A nanobody against a DUF424 domain-containing protein

The binder covers a patch of helix, strand and loop, mixing acidic and hydrophobic side chains, on a DUF424 domain-containing protein from the TACK group. All structures and binding outcomes here are computed, not measured.

Target sequence: MQGGIDWGKMCYVKVHRYGGEVLVALCDEELLGRTLSDGRIEFEVSERFYGGIRVTLREAARYIAEGTIINAVGENVISMLVHLNEGVLEAVVWIAGVPHVQIVR

Starting nanobody: QVQLQESGGGLVQPGGSLRLSCAASGSTISNKAVGWYRQAPGKQREPVAISFGRGTLYYAEPVKGRFTISRDNAQNKVYLQMNSLKPEDTAVYYCWLRHPYTPLDSWGQGTQVTVSS

In silico complex, binder last:
């Protein structure tokens, strides 16, 4: 896609509610359940935490708007977050070649 | 430490083209986010184009359709093809790399691009 977000691409979204927080956890479709490792650090893309509903990036953006905490893993979901707010890029950390971000309002 | 060296900047008329190159040394760019930022006089440095480590590309809105980022992991190089250049593209262009596990960045020294009649 030349410069655009593929809004039809699939991802997983799970909403966690506790206290006054609405945590929206999302990950790229192909990452769910995988353990990302480069021999130095391991990061599990846990089904318990990310394994919610399978939606398009377009639908995921609606959930993101409602979140007080956003936790995202993967190039597709994070490129969409950066598209919506370039400032997100400053908080992205690459782990085992895969971007991860947590945004707290 | 990672060193980034840009080349290809210069003076060009509106509508013209330039191709920027960035040579990385001291570490591979494979699986790392690399790309280009720019800073115009009196403005903050802003992202222009980013190649995520697994191939996803990000472009800032003002450059979409005109600029193309590419990378050559084997040669450890990053490129920015800039077409249909406008005066508002005038800036110092910086090669950029995000280090793994941290939000720390490496930057090139910058290459000036000036678009003027």
């Amino acid at each position: 896609m030349q410069g655009g977000i593929d809004w039809g691409k699939m991802c997983y979204v799970k909403v966690h509610r506790y206290g006054g927080e609405v945590l929206v956890a999302l990950c790229d479709e192909e990452l769910l359940g995988r353990t990302l490792s480069d021999g130095r650090i391991e990061f599990e893309v846990s089904e318990r935490f990310y394994g919610g509903i399978r939606v398009t990036l377009r639908e995921a953006a609606r959930y993101i708007a409602e979140g007080t905490i956003i936790n995202a893993v993967g190039e597709n979901v994070i490129s969409m977050l950066v598209h919506l707010n370039e400032g997100v890029l400053e908080a992205v950390v690459w782990i085992a070649g895969v971007p991860h971000v947590q945004i707290v309002r | 430490q990672v060193q980034l060296q840009e080349s290809g900047g210069g003076l060009v008329q509106p509508g013209g083209s330039l191709r920027l190159s960035c040579a990385a040394s001291g570490s591979t760019i494979s699986n790392k986010a690399v790309g280009w930022y720019r800073q115009a006089p009196g403005k903050q440095r802003e992202p222009v184009a980013i190649s995520f480590g697994r191939g996803t590309l990000y472009y800032a809105e003002p450059v979409k359709g005109r600029f193309t980022i590419s990378r050559d992991n084997a040669q450890n190089k990053v490129y920015l093809q800039m077409n249909s250049l406008k005066p508002e593209d005038t800036a110092v262009y910086y090669c950029w790399l995000r280090h793994p596990y941290t939000p720390l960045d490496s930057w090139g020294q910058g290459t000036q691009v000036t678009v003027s009649s």

Numbering runs sequentially along each chain, without an antibody scheme. Each round mutates the working design, the best so far, and is compared with it.

Problem: Should F52E in CDR2 and R98N in CDR3 go into affinity maturation together?

Solution: No; they are predicted to undermine binding severely. Binder Phe52 rests against target Glu75, Ser79 and Trp94, while binder Arg98 lies on that tryptophan and hydrogen-bonds to the target backbone at Leu89 and Val92. The variant has no reliable pose. An acid near Glu75 or the shorter reach of asparagine could be responsible.

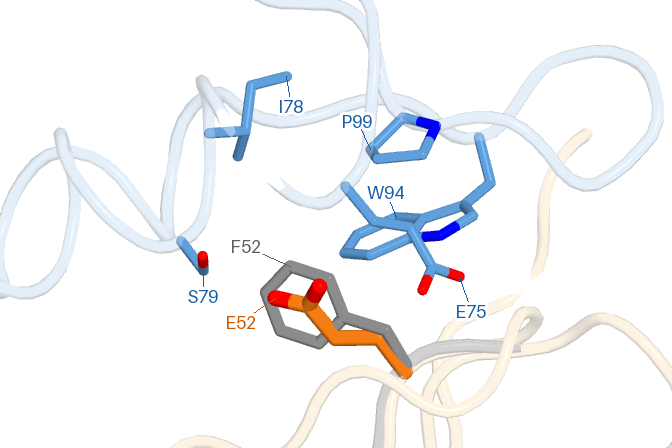
F52E overlaid on the earlier pose near target Glu75 and Trp94, with the old side chain gray, the new one orange and target residues blue. These views use one predicted model apiece and draw its polar contacts as dashes; a bond that most other predictions lack is treated as absent in the text.

Problem: Predict the direction in which T56H in CDR2 shifts affinity.

Solution: Sharply downward, the prediction says. Binder Thr56 hydrogen-bonds to target Glu75 through both backbone and side chain. Histidine yields no trustworthy pose, perhaps because its ring cannot reproduce the small hydroxyl's geometry.

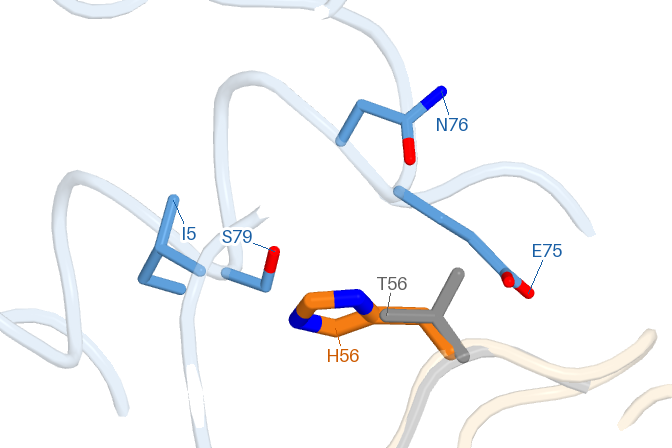
T56H overlaid on the earlier pose near target Glu75, Asn76 and Ser79.

Problem: What is your best estimate of whether Y58W in CDR2 strengthens, weakens or preserves binding?

Solution: It strengthens binding, by this estimate, and joins the working design. Binder Tyr58 touches target Val82 and Glu86, hydrogen-bonding to the latter. Tryptophan gives up that bond but also covers target Ser79 and His83, so broader contact with the helix probably matters more. Elsewhere, binder Arg54 gains a hydrogen bond to the backbone of target Gly97, binder Trp96 meets target Leu89, and binder Gly53 loses its bond to target Glu75.

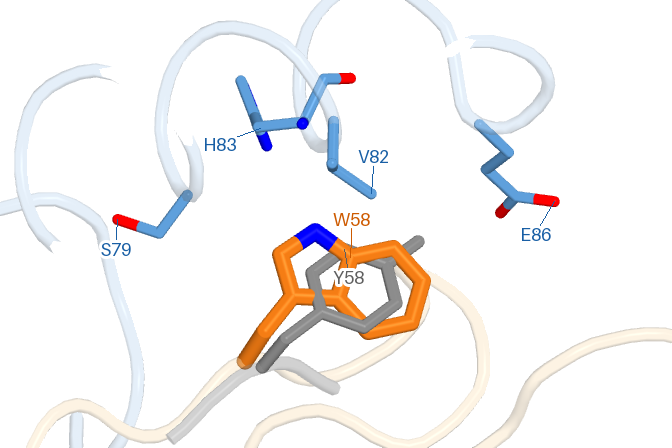
Y58W with target Ser79, Val82, His83 and Glu86.

Problem: Should T28S in CDR1 go into affinity maturation?

Solution: Yes; it is predicted to boost binding and is carried forward. Neither threonine nor serine keeps steady contact with the target, so the contacts do not explain the gain.

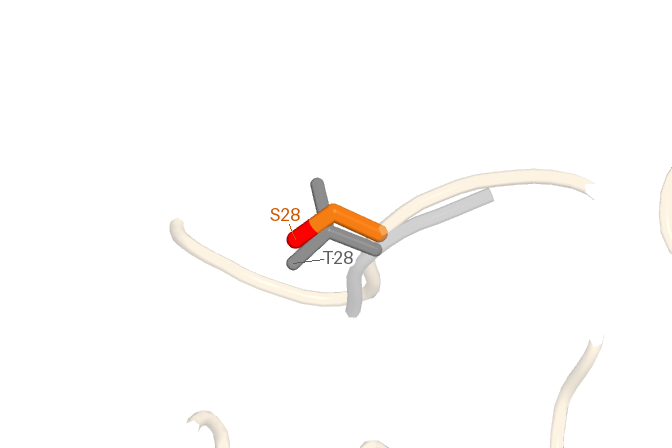
T28S, with no target residue close enough to draw.

Problem: In which direction does F52G shift affinity?

Solution: Predicted affinity drops steeply. In the working design, binder Phe52 lies against target Glu75, Ser79, Trp94 and Pro99. Glycine leaves no dependable pose, suggesting that the ring fills an important space between the target's helix and strands.

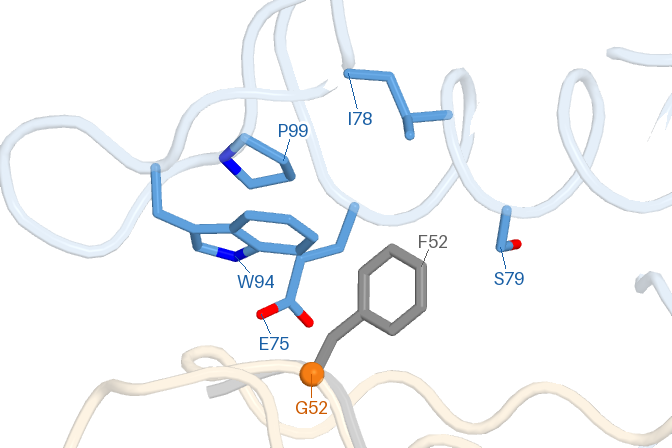
F52G overlaid on the earlier pose near target Glu75, Ser79, Trp94 and Pro99.

Problem: Would you estimate that W58Y strengthens, weakens or preserves binding?

Solution: It weakens binding, by this estimate. Tyrosine recovers the hydrogen bond to target Glu86 but loses tryptophan's contact with target Ser79, and binder Glu61 leaves target His83. The larger ring again appears more useful than the hydroxyl, and it stays.

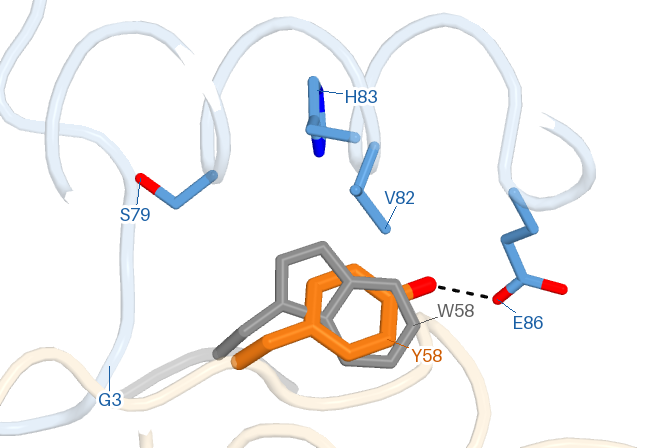
W58Y with target Ser79, Val82, His83 and Glu86.

Problem: Should G53F and W58F, both in CDR2, go into affinity maturation?

Solution: No; predicted binding suffers badly. In the working design, the backbone of binder Gly53 once more hydrogen-bonds to target Glu75, and binder Trp58 covers target Ser79, Val82 and Glu86. No convincing pose remains. Crowding at 53 and reduced coverage at 58 are both plausible, but this round cannot separate them.

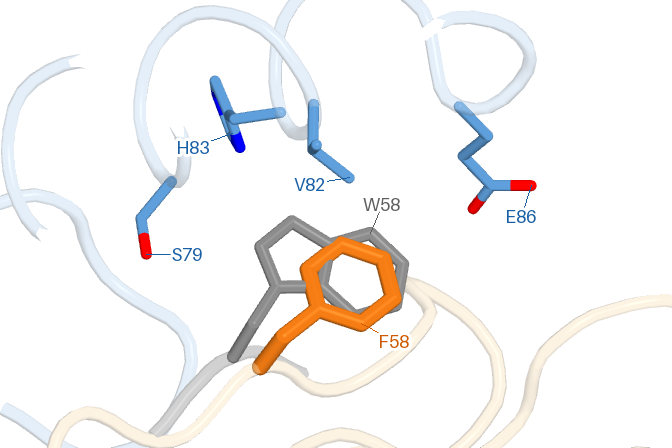
W58F with target Ser79, Val82, His83 and Glu86.

Problem: Predict which way G55D in CDR2 moves affinity.

Solution: Neither way; affinity is expected to stay about the same, and glycine remains. Both residues hydrogen-bond to target Glu75 through the backbone, which may be why an acid is tolerated. Binder Arg54 loses its bond to the backbone of target Ala96, and binder Glu61 its contact with target His83, at little apparent cost.

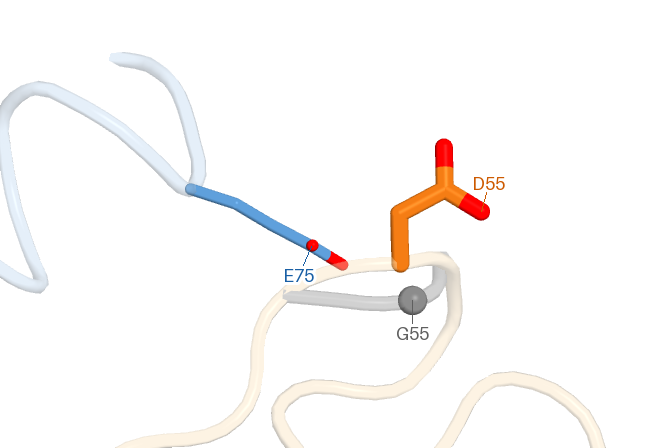
G55D with target Glu75.

Problem: By your best estimate, does F52Y together with P103I in CDR3 strengthen, weaken or preserve binding?

Solution: The pair weakens it greatly, by this estimate, and gives no reliable pose. Binder Phe52 sits among target Glu75, Ser79, Trp94 and Pro99, where an added hydroxyl may not fit. Binder Pro103 only grazes target Glu90, Val92 and Val93, but replacing it could reshape the loop, so either mutation may be responsible.

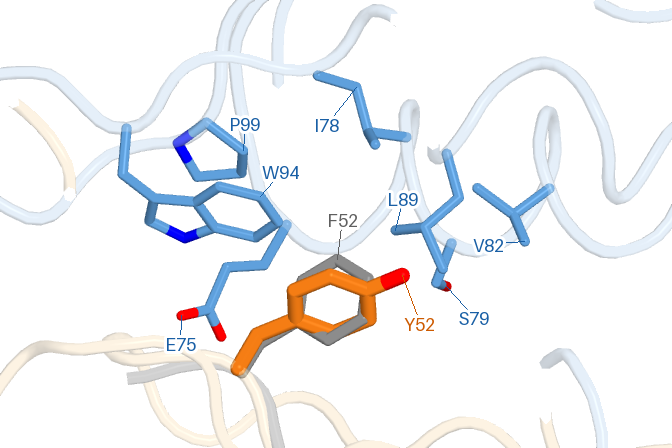
F52Y overlaid on the earlier pose near target Ile78, Val82, Leu89 and Trp94.

Problem: Should A33V in CDR1 go into affinity maturation?

Solution: No; it is expected to undermine binding heavily. Binder Ala33 sits against target Trp94. With valine the complex cannot be modelled confidently, possibly because there is no room for a branched side chain.

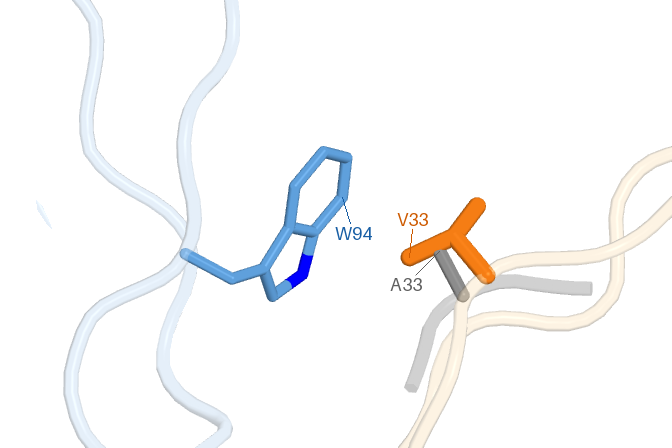
A33V with target Trp94.

Problem: Predict the direction in which G53E shifts affinity.

Solution: Far downward, as computed. Binder Gly53 offers a backbone hydrogen bond to target Glu75, and glutamate leaves no credible pose. A side chain may crowd this turn or disturb its shape, with charge repulsion perhaps adding to the cost.

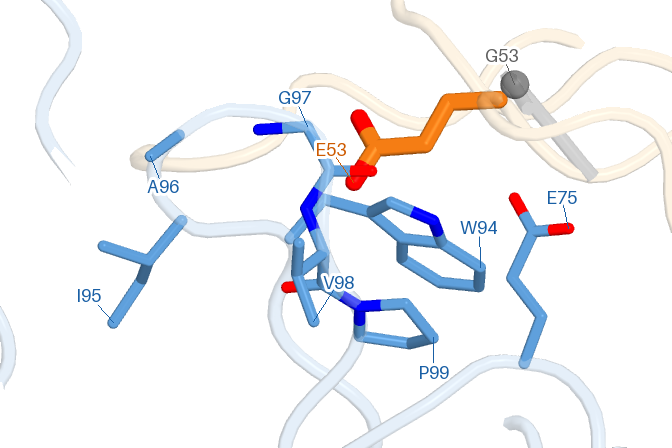
G53E overlaid on the earlier pose near target Glu75, Trp94 and Ala96.

Problem: Could you estimate whether R98K strengthens, weakens or preserves binding?

Solution: It weakens binding considerably, by this estimate. Binder Arg98 hydrogen-bonds to the target backbone at both Leu89 and Val92. Lysine keeps the Leu89 bond and the contact with target Trp94 but merely touches Val92, while binder Pro47 gains contact with Leu89. Arginine's forked tip, able to bridge two carbonyls, seems to matter beyond its charge.

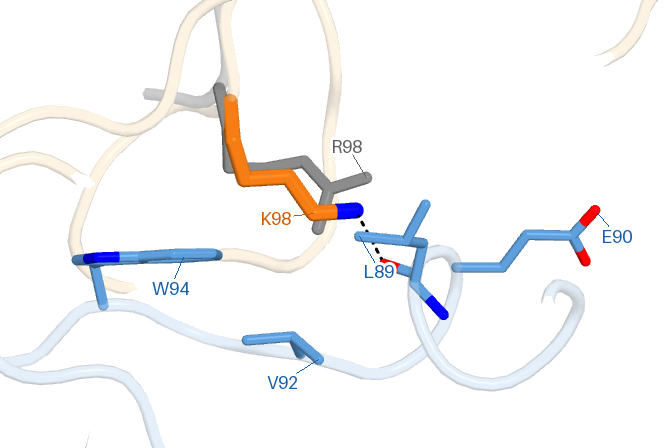
R98K with target Leu89, Glu90, Val92 and Trp94.

Problem: Should F52H go into affinity maturation?

Solution: No; it is predicted to damage binding severely, and no dependable pose emerges. Histidine is aromatic, but smaller and more polar than phenylalanine, so it probably fills the space beside target Trp94 and Pro99 poorly.

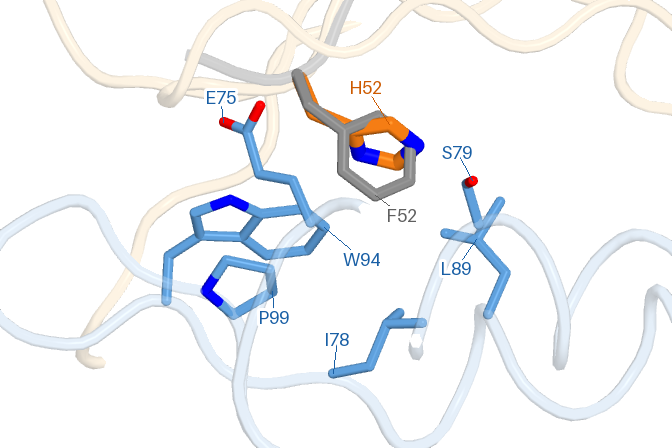
F52H overlaid on the earlier pose near target Glu75, Ile78, Trp94 and Pro99.

Problem: Which way does G53H shift affinity?

Solution: Predicted affinity falls sharply. The pose that lets binder Gly53 bond to target Glu75 gives way to an uncertain one. Phenylalanine in a pair, and glutamate and histidine alone, all fare badly here, pointing to space or backbone shape more than charge.

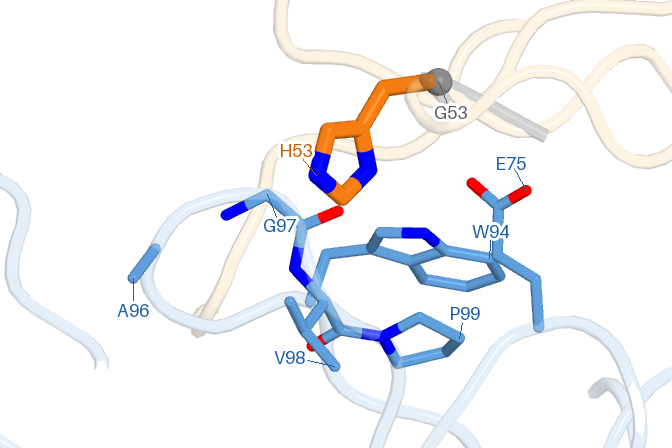
G53H overlaid on the earlier pose near target Glu75, Trp94 and Gly97.

Problem: What is your estimate of whether P103R and L104E, both in CDR3, strengthen, weaken or preserve binding?

Solution: They strengthen it, by this estimate, and both join the working design. Where proline only brushes the target, binder Arg103 lies against target Ala91 and Val93, plausibly using its long aliphatic stem. Binder Tyr37 also gains contact with target Leu89. Position 104 has no steady contact before or after, but neither mutation is tested alone, so the credit belongs to the pair.

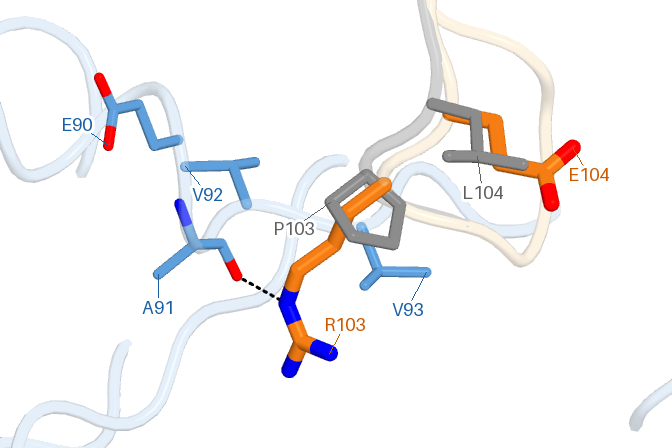
P103R and L104E with target Glu90, Ala91, Val92 and Val93.

Problem: Should T102G in CDR3 go into affinity maturation?

Solution: No; it is expected to undermine binding greatly and gives no trustworthy pose. Binder Thr102 hardly touches target Val92 and Val93, so lost contacts explain little. Glycine may loosen the loop that positions binder Tyr101.

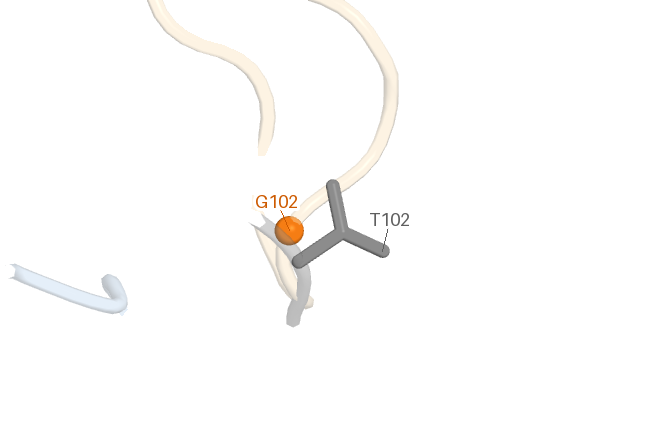
T102G, with no target residue close enough to draw.

The best design overall carries T28S, Y58W, P103R and L104E. It is predicted to bind far better than the start, with a confidently modelled interface.

Final nanobody: QVQLQESGGGLVQPGGSLRLSCAASGSSISNKAVGWYRQAPGKQREPVAISFGRGTLWYAEPVKGRFTISRDNAQNKVYLQMNSLKPEDTAVYYCWLRHPYTREDSWGQGTQVTVSS

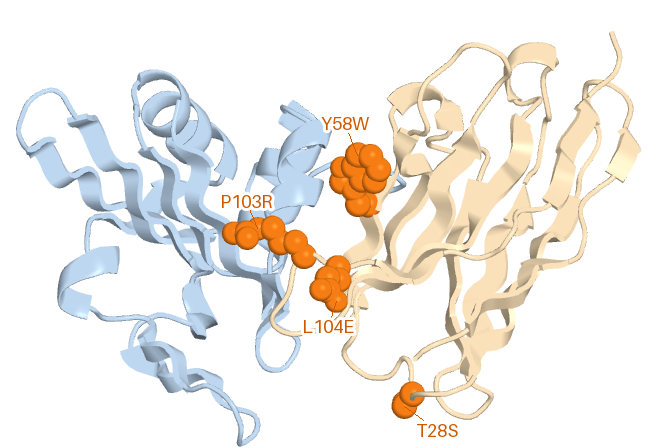
The final complex, with the target pale blue, the binder pale orange and side chains that differ from the start as orange spheres.

The predictions favor a binder that surrounds target Trp94 with a small Ala33, a hydrophobic Phe52 and an Arg98 that also bridges the target backbone. They favor a CDR2 turn that hydrogen-bonds to target Glu75, keeping glycine at 53 and threonine at 56, while 55 tolerates aspartate. Against the target helix, binder position 58 does best with tryptophan's broad ring.

In CDR3, binder Tyr101 is never varied, but it hydrogen-bonds to target Asp38, pairs backbones with target Trp94 and touches target Arg40, Ile41 and Ile95. The predictions also favor binder Arg103 with Glu104, and Ser28 for reasons the contacts do not reveal. They argue against added bulk at binder positions 33, 53 and 56, smaller or more polar residues at 52, lysine at 98 and glycine at 102.